# Varying a minibinder against a bacterial DNA alkylation repair protein

The target is a bacterial DNA alkylation repair protein, or possibly one domain of it.

Target sequence: MINNIVSTYAFIKKGQVKDTFKIAEILLYDEHELINKAVGSWIREAGKKDREKLLAFLDQHGKSMPRVTLRMAIEKQDPEQRDYYMKLKP

Starting binder sequence: NEEEEEGVELDDEILERLLRVKRRLRDAIENDPNASDDLLIMVKAVLILIKRFRRAFHAGEDTKRPKEALLLAMPLFLSAYEEEAEEEAEQQ

The two are predicted to dock like this:
């Protein structure tokens, strides 16, 4: 179990935080609710390592991304930051 | 191609590994009543991505996008899984 995952993971692990936001862009507008939630969780966790990249991603996509994705992505930010991004509209 | 020499895997090799991982991911969900909601969401999302890659591969379609999505998502799941296992061990 772990060996197969580790082999795949080792090849990708050089990707780091930038690769998290790359997959987020690939899947951001997926229509499957589980994908929307997973993307939110993934970029939230990446934001713990690099808050500036999370905020830049939200500046670029926050107006249009699925609301559940946005809400999950920012849930660890302070209330002022959360209010700012939830107010972004097209 | 010098830059691709070490890290390139064929689609059928990746798919074979992922099908074995898929079974273990499904088993992890069914056998761990304490798995966090985030881990369950991540596992279910990864299972969807495996299914999409498998479908493209068997249909003879371009697998580049579904493969890229899946290979980027797996380390995120692995990190979350390892963090939960470490937290459970530290509580012991």
């Amino acid at each position: 179990m772990i060996n197969n995952i580790v082999s795949t993971y080792a090849f990708i692990k050089k990707g780091q935080v930038k690769d998290t936001f790359k997959i987020a862009e690939i899947l951001l507008y997926d229509e499957h609710e589980l994908i929307n939630k997973a993307v939110g969780s993934w970029i939230r966790e990446a934001g713990k390592k690099d808050r500036e990249k999370l905020l830049a991603f939200l500046d670029q996509h926050g107006k249009s991304m699925p609301r559940v994705t946005l809400r999950m992505a920012i849930e660890k930010q302070d209330p002022e930051q959360r209010d700012y991004y939830m107010k972004l509209k097209p | 191609n010098e830059e691709e020499e070490e890290g390139v895997e064929l689609d059928d090799e990746i798919l074979e590994r992922l099908l074995r991982v898929k079974r273990r991911l499904r088993d992890a969900i069914e056998n761990d009543p304490n798995a966090s909601d985030d881990l369950l969401i991540m596992v279910k999302a990864v299972l969807i991505l495996i299914k999409r890659f498998r479908r493209a591969f068997h249909a003879g379609e371009d697998t580049k996008r579904p493969k890229e999505a899946l290979l980027l998502a797996m380390p995120l799941f692995l990190s979350a899984y390892e963090e939960e296992a470490e937290e459970e061990a530290e509580q012991q």

All structures and binding effects described here come from computer prediction, not laboratory measurement.

## 1. p.Ser79Gly

Ser79, in the binder's third helix, only grazes target Tyr9. Were the binder to carry p.Ser79Gly, how would it fare against the starting design?

Likely on par, so the starting design remains the running best. Gly79 makes no lasting contact. The binder shifts, gaining packing on target Ile2, Thr8 and Tyr9 and losing some on Ile12, Thr20 and Trp42. Serine probably contributes little here.

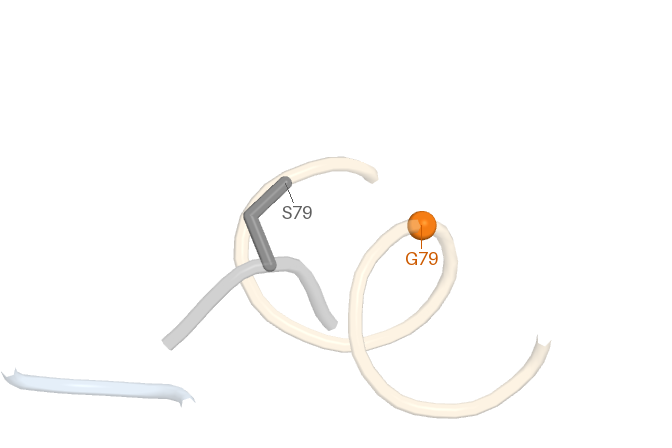
The p.Ser79Gly site, with no target residue near enough to draw; close-ups show old side chains in gray, new ones in orange and target residues in blue. Dashes in these pictures mark polar contacts in a single prediction; the text follows the consensus of the predictions, so the two can differ.

## 2. p.Ala45Leu

Ala45, in the binder's second helix, lightly touches target Leu34, Ile35 and Ala38. How does p.Ala45Leu stack up against the running best on predicted binding?

Far behind it, and the mutation is dropped. No reliable pose emerges. Leucine suits hydrophobic neighbors chemically, but this spot probably has room only for a small side chain.

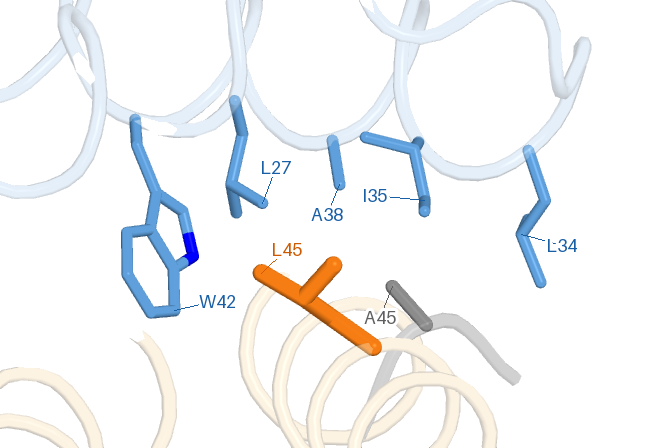
p.Ala45Leu beside target Leu34, Ile35 and Ala38.

## 3. p.Met42Gln/p.Pro75Gly/p.Ser79Ile

The binder's Met42 rests on target Trp42, its Pro75 rests on target Ile12, and its Ser79 brushes target Tyr9. Does p.Met42Gln/p.Pro75Gly/p.Ser79Ile raise, lower or preserve predicted binding?

It raises it greatly, and this variant becomes the running best. Gln42 still lies against target Trp42 and now hydrogen-bonds to it. Gly75 forms a backbone-to-backbone hydrogen bond with target Gly15, and Ile79 packs against target Lys14 and Gly15. Glutamine offers a polar tip, glycine a backbone NH that proline lacks, and isoleucine more nonpolar surface. Each could help, but their shares cannot be separated.

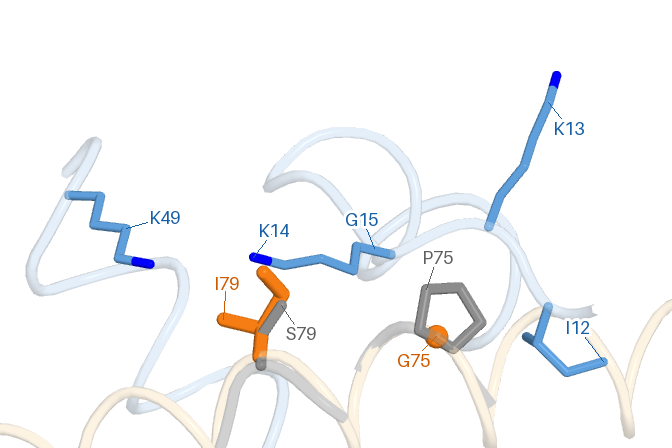
p.Pro75Gly and p.Ser79Ile near target Ile12, Lys14 and Gly15, with the old binder laid onto the new pose.

## 4. p.Ala73Gly

Ala73, in the binder's third helix, packs against target Trp42. With p.Ala73Gly, how would the binder fare relative to the running best?

Likely better, and the mutation is kept. Gly73 only skims target Ile23 and Trp42, but the binder resettles. Its Gln42 gains a hydrogen bond to target Ser41, and its Leu76 and Ile79 reach target Gln16, while its first helix loses contact with target Thr8 and Phe11. Removing the methyl group may let neighboring residues seat better.

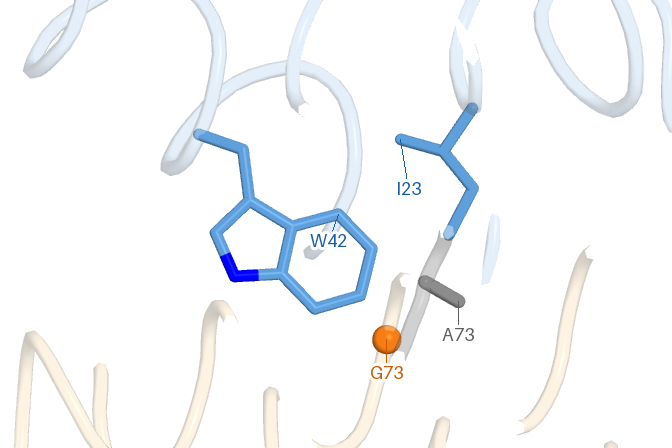
p.Ala73Gly beside target Ile23 and Trp42.

## 5. p.Arg17Gln/p.Lys44Glu

Arg17, in the binder's first helix, has no stable target contact, while Lys44, in its second, leans on target Leu34. How does p.Arg17Gln/p.Lys44Glu compare with the running best on predicted binding?

Roughly level, so neither mutation is adopted. Gln17 also lacks a partner, and Glu44 just brushes target Leu34. Neither positive charge appears essential, which fits the absence of a salt bridge at either position.

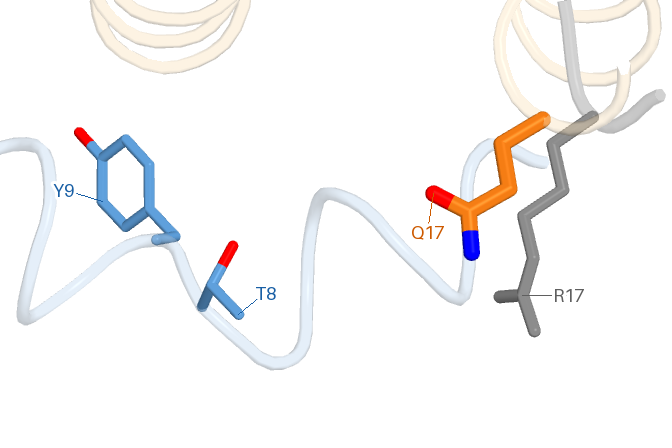
p.Arg17Gln with target Thr8 and Tyr9.

## 6. p.Leu47Ile/p.Ala80Ser

Neither Leu47, in the binder's second helix, nor Ala80, in its third, touches the target consistently. Does p.Leu47Ile/p.Ala80Ser raise, lower or preserve predicted binding?

It raises it, and both mutations join the running best. The new residues make no firm contact either, so direct interactions do not explain the gain. Elsewhere, binder Leu78 gains packing on target Tyr9 and binder Glu83 a salt bridge with target Lys13, while binder Arg65 loses its packing on target Ile26. The effect may be indirect, through how the helices sit.

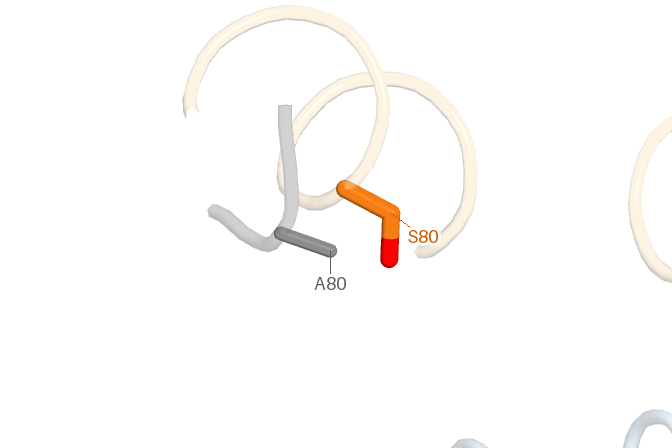
The p.Ala80Ser site, with no target residue close enough to draw.

## 7. p.Leu76Thr

Leu76, in the binder's third helix, lies against target Gln16, Asp19 and Trp42. Were the binder to carry p.Leu76Thr, how would it fare relative to the running best?

Likely far worse, so leucine stays. Thr76 touches target Trp42 and Glu45 in a shifted pose, and binder Gln42 loses its hydrogen bonds to target Ser41 and Trp42. Short, polar threonine probably cannot fill the space that leucine's shape fits.

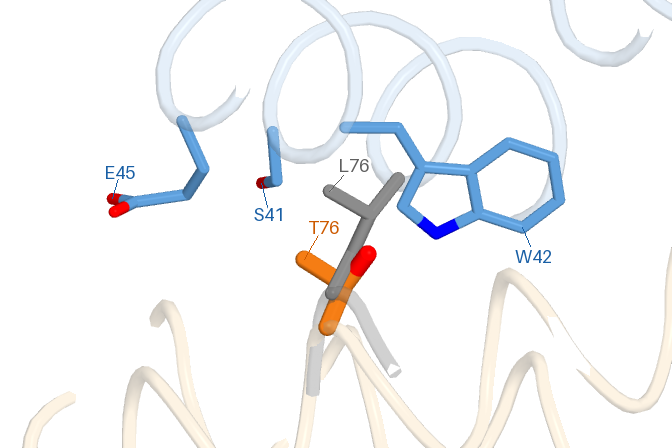
p.Leu76Thr near target Ser41, Trp42 and Glu45, with the old binder laid onto the new pose.

## 8. p.Arg54Lys/p.Ala69Leu

The binder's Arg54, in the second helix, has no regular target partner, and its Ala69, in the third, sits on target Ile26 and Leu27. How does p.Arg54Lys/p.Ala69Leu stack up against the running best on predicted binding?

Behind it, and the pair is discarded. Lys54 remains unengaged, and Leu69 keeps only target Leu27. The pose moves, parting binder Leu49 from target Leu27 and binder Glu68 from target Ile26. Crowding by the larger leucine is plausible, though it is not tested alone.

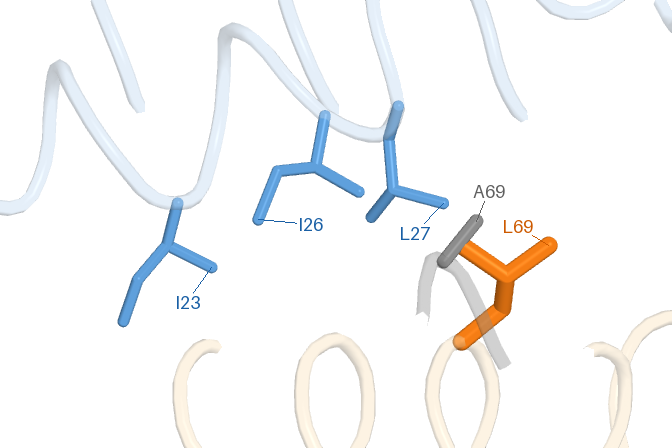
p.Ala69Leu beside target Ile23, Ile26 and Leu27.

## 9. p.Asp38Tyr/p.Leu78Ile

The binder's Asp38, in the second helix, forms a salt bridge with target Arg44, and its Leu78, in the third, packs against target Tyr9. Does p.Asp38Tyr/p.Leu78Ile raise, lower or preserve predicted binding?

It lowers it sharply, and neither mutation is kept. Ile78 still meets target Tyr9, but Tyr38 merely rests against target Arg44, and the binder shifts. Losing the charge pair may matter, although isoleucine's branching near the backbone could also disturb the helix.

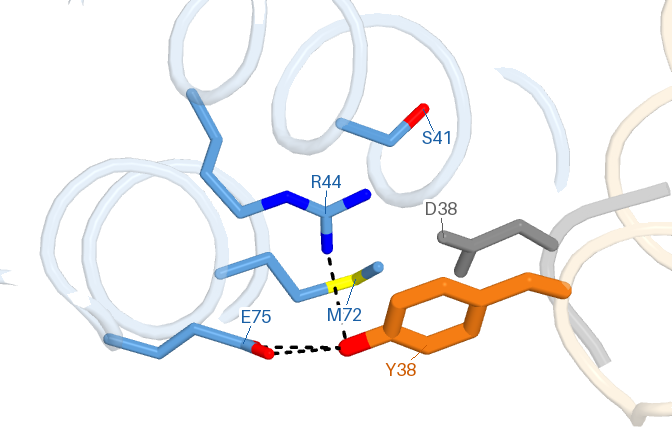
p.Asp38Tyr among target Ser41, Arg44, Met72 and Glu75.

## 10. p.Lys44Tyr/p.Leu49Ile

In the binder's second helix, Lys44 contacts target Leu34, and Leu49 spans target Leu27 and Ile35. With p.Lys44Tyr/p.Leu49Ile, how would the binder fare against the running best?

Likely worse, so the running best stands. Tyr44 retains target Leu34, but Ile49 reaches only target Ile35, and binder Glu83 loses its salt bridge to target Lys13. Since position 44 tolerates a change in variant 5, suspicion falls somewhat more on the altered shape at 49.

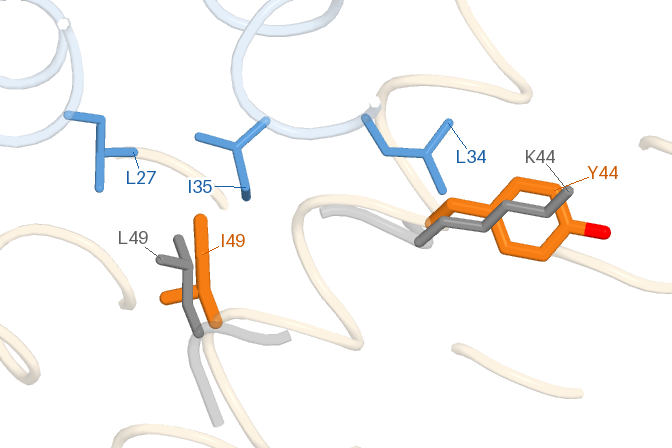
p.Lys44Tyr and p.Leu49Ile with target Leu27, Leu34 and Ile35.

## 11. p.Arg52Lys/p.Leu72His

The binder's Arg52, in the second helix, forms a salt bridge with target Asp30, while its Leu72, in the third, nestles against target Asp19, Lys22 and Ile23. Where does p.Arg52Lys/p.Leu72His stand against the running best on predicted binding?

Far behind it, and both mutations are set aside. Lys52 preserves the salt bridge, whereas His72 loses target Lys22. The pose shifts, pulling binder Leu76 off target Gln16 and Asp19. A flat, polar ring may be a poor substitute for leucine, though the lysine could contribute too.

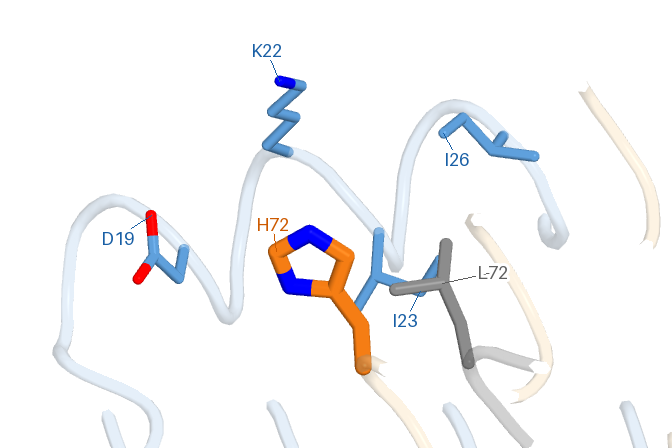
p.Leu72His beside target Asp19, Lys22, Ile23 and Ile26.

## 12. p.Gly73Lys

The binder's Gly73 makes only glancing contact with target Ile23 and Trp42. Does p.Gly73Lys raise, lower or preserve predicted binding?

It lowers it severely, so glycine stays. The model finds no convincing pose. Where even alanine is less favored than glycine, a long, charged side chain probably cannot fit against these hydrophobic residues.

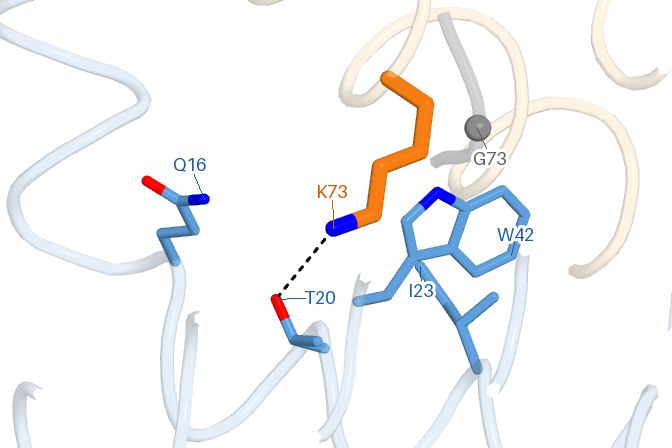
p.Gly73Lys among target Gln16, Thr20, Ile23 and Trp42.

## 13. p.Leu72Phe/p.Leu76Met/p.Leu78Phe

Along the binder's third helix, Leu72 meets target Asp19, Lys22 and Ile23; Leu76 meets target Gln16, Asp19 and Trp42; and Leu78 meets target Tyr9. Were the binder to carry p.Leu72Phe/p.Leu76Met/p.Leu78Phe, how would it fare relative to the running best?

Likely worse, and the leucines remain. In a shifted pose, Phe72 lies on target Thr20, Ile23, Ala24 and Trp42, Met76 keeps only target Trp42, and Phe78 stays on target Tyr9. Binder Gln42 loses its hydrogen bond to target Ser41. All the replacements are hydrophobic, which suggests that shape matters too.

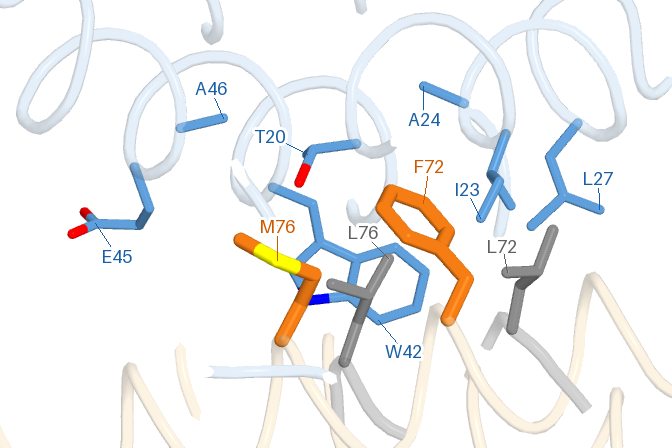
p.Leu72Phe and p.Leu76Met near target Thr20, Ile23, Ala24 and Trp42.

## 14. p.Asp38Glu/p.Lys44Glu/p.Ile79Thr

The binder's Asp38 pairs with target Arg44, its Lys44 leans on target Leu34, and its Ile79 covers target Ile12, Lys13 and Gln16. How does p.Asp38Glu/p.Lys44Glu/p.Ile79Thr stack up against the running best on predicted binding?

Behind it, so none is carried forward. Glu38 keeps the salt bridge but comes close to the like-charged target Glu75, and Glu44 still touches target Leu34. Thr79 trades isoleucine's packing for a hydrogen bond to the backbone of target Gly15. Charge repulsion, lost packing or both could be responsible.

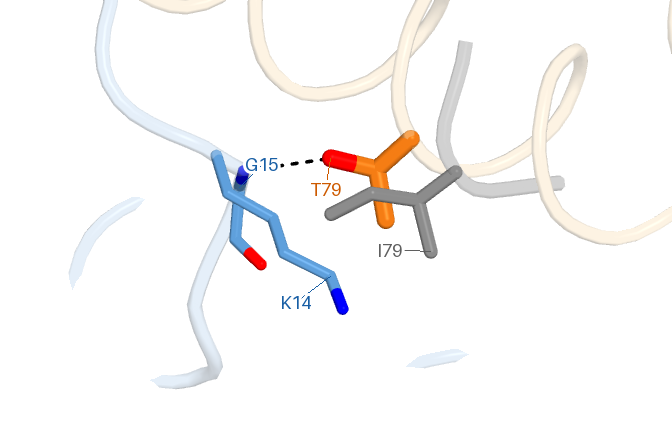
p.Ile79Thr near target Lys14 and Gly15, with the old binder laid onto the new pose.

## 15. p.Asp38Asn/p.Leu72Thr/p.Glu83Leu

The binder's Asp38 pairs with target Arg44, and its Leu72 sits on target Asp19, Lys22 and Ile23. Its Glu83, in the third helix, forms salt bridges with target Lys13 and Lys49, close to the like-charged target Glu45. Does p.Asp38Asn/p.Leu72Thr/p.Glu83Leu raise, lower or preserve predicted binding?

It lowers it steeply, leaving the running best unchanged. Asn38 offers target Arg44 only a hydrogen bond, Thr72 contacts target Ile23, Ile26 and Leu27, and Leu83 scarcely reaches target Lys49. Neutralizing the acids removes their salt bridges, a plausible cost alongside the loss of leucine's fit at 72.

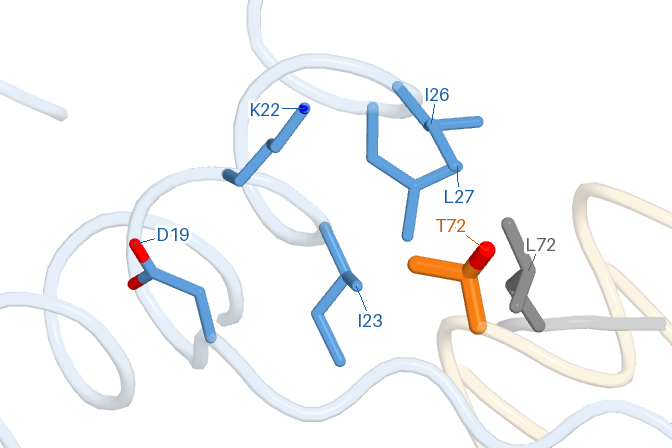
p.Leu72Thr beside target Ile23, Ile26 and Leu27.

## 16. p.Arg65Trp/p.Gly73Ile/p.Glu82Ile

In the binder's third helix, Arg65 grazes target Glu25 and Ile26, Gly73 skims target Ile23 and Trp42, and Glu82 rests on target Tyr9. With p.Arg65Trp/p.Gly73Ile/p.Glu82Ile, how would the binder fare against the running best?

Likely far worse, and the variant is dropped. No dependable pose is found. Bulk at position 73 is the leading suspect, since lysine alone has the same effect there, but the other mutations may add to it.

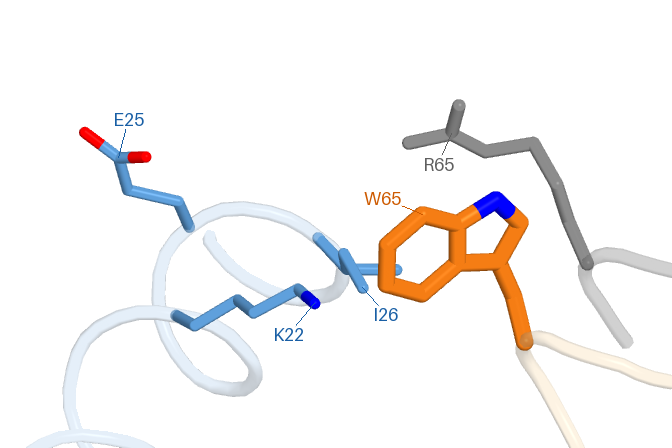
p.Arg65Trp near target Lys22, Glu25 and Ile26.

## The resulting design

The best design overall is variant 6, which carries p.Met42Gln/p.Leu47Ile/p.Ala73Gly/p.Pro75Gly/p.Ser79Ile/p.Ala80Ser. It has a confidently modelled interface and is predicted to bind far better than the starting design.

Final binder sequence: NEEEEEGVELDDEILERLLRVKRRLRDAIENDPNASDDLLIQVKAVIILIKRFRRAFHAGEDTKRPKEALLLGMGLFLISYEEEAEEEAEQQ

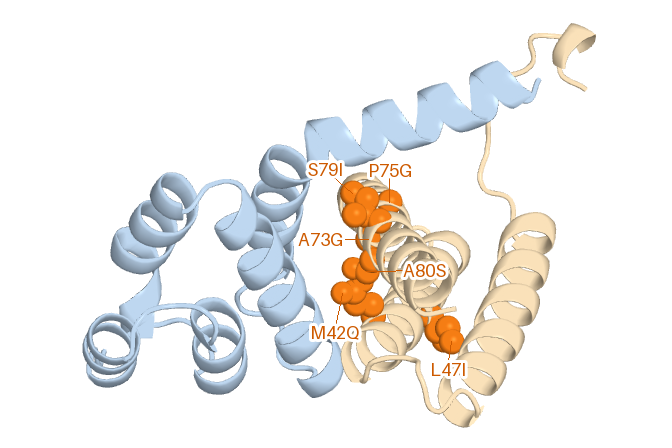
The whole final complex, with the target in pale blue, the binder in pale orange and side chains that differ from the start as orange spheres.

## What this target wants from a binder

The predictions favor closely fitted aliphatic side chains on the binder's second and third helices. Binder Ile41, Ile48 and Leu49 cover the target surface around Leu27, Leu34, Ile35 and Ala38. Binder Leu72 and Leu76 lie against target Asp19, Ile23 and Trp42, while binder Leu78 and Ile79 extend the packing to target Tyr9 and Ile12. Only the preference for leucine at 76 is tested in isolation.

Small residues are favored where the helices appear to approach the target closely: alanine at binder position 45, glycine at 73 and, less certainly, alanine at 69. Glycine at 75 belongs to a favorable group of mutations.

The favored polar residues have specific partners. Binder Gln42 hydrogen-bonds to target Ser41 and Trp42. Binder Asp38 pairs with target Arg44, binder Arg52 with target Asp30, and binder Glu83 with target Lys13 and Lys49.

Above all, the predictions argue against bulk at binder positions 45 and 73 and against threonine at 76. Variants that reshape the other interface leucines or neutralize the paired acids also fare worse, though always in company with other mutations.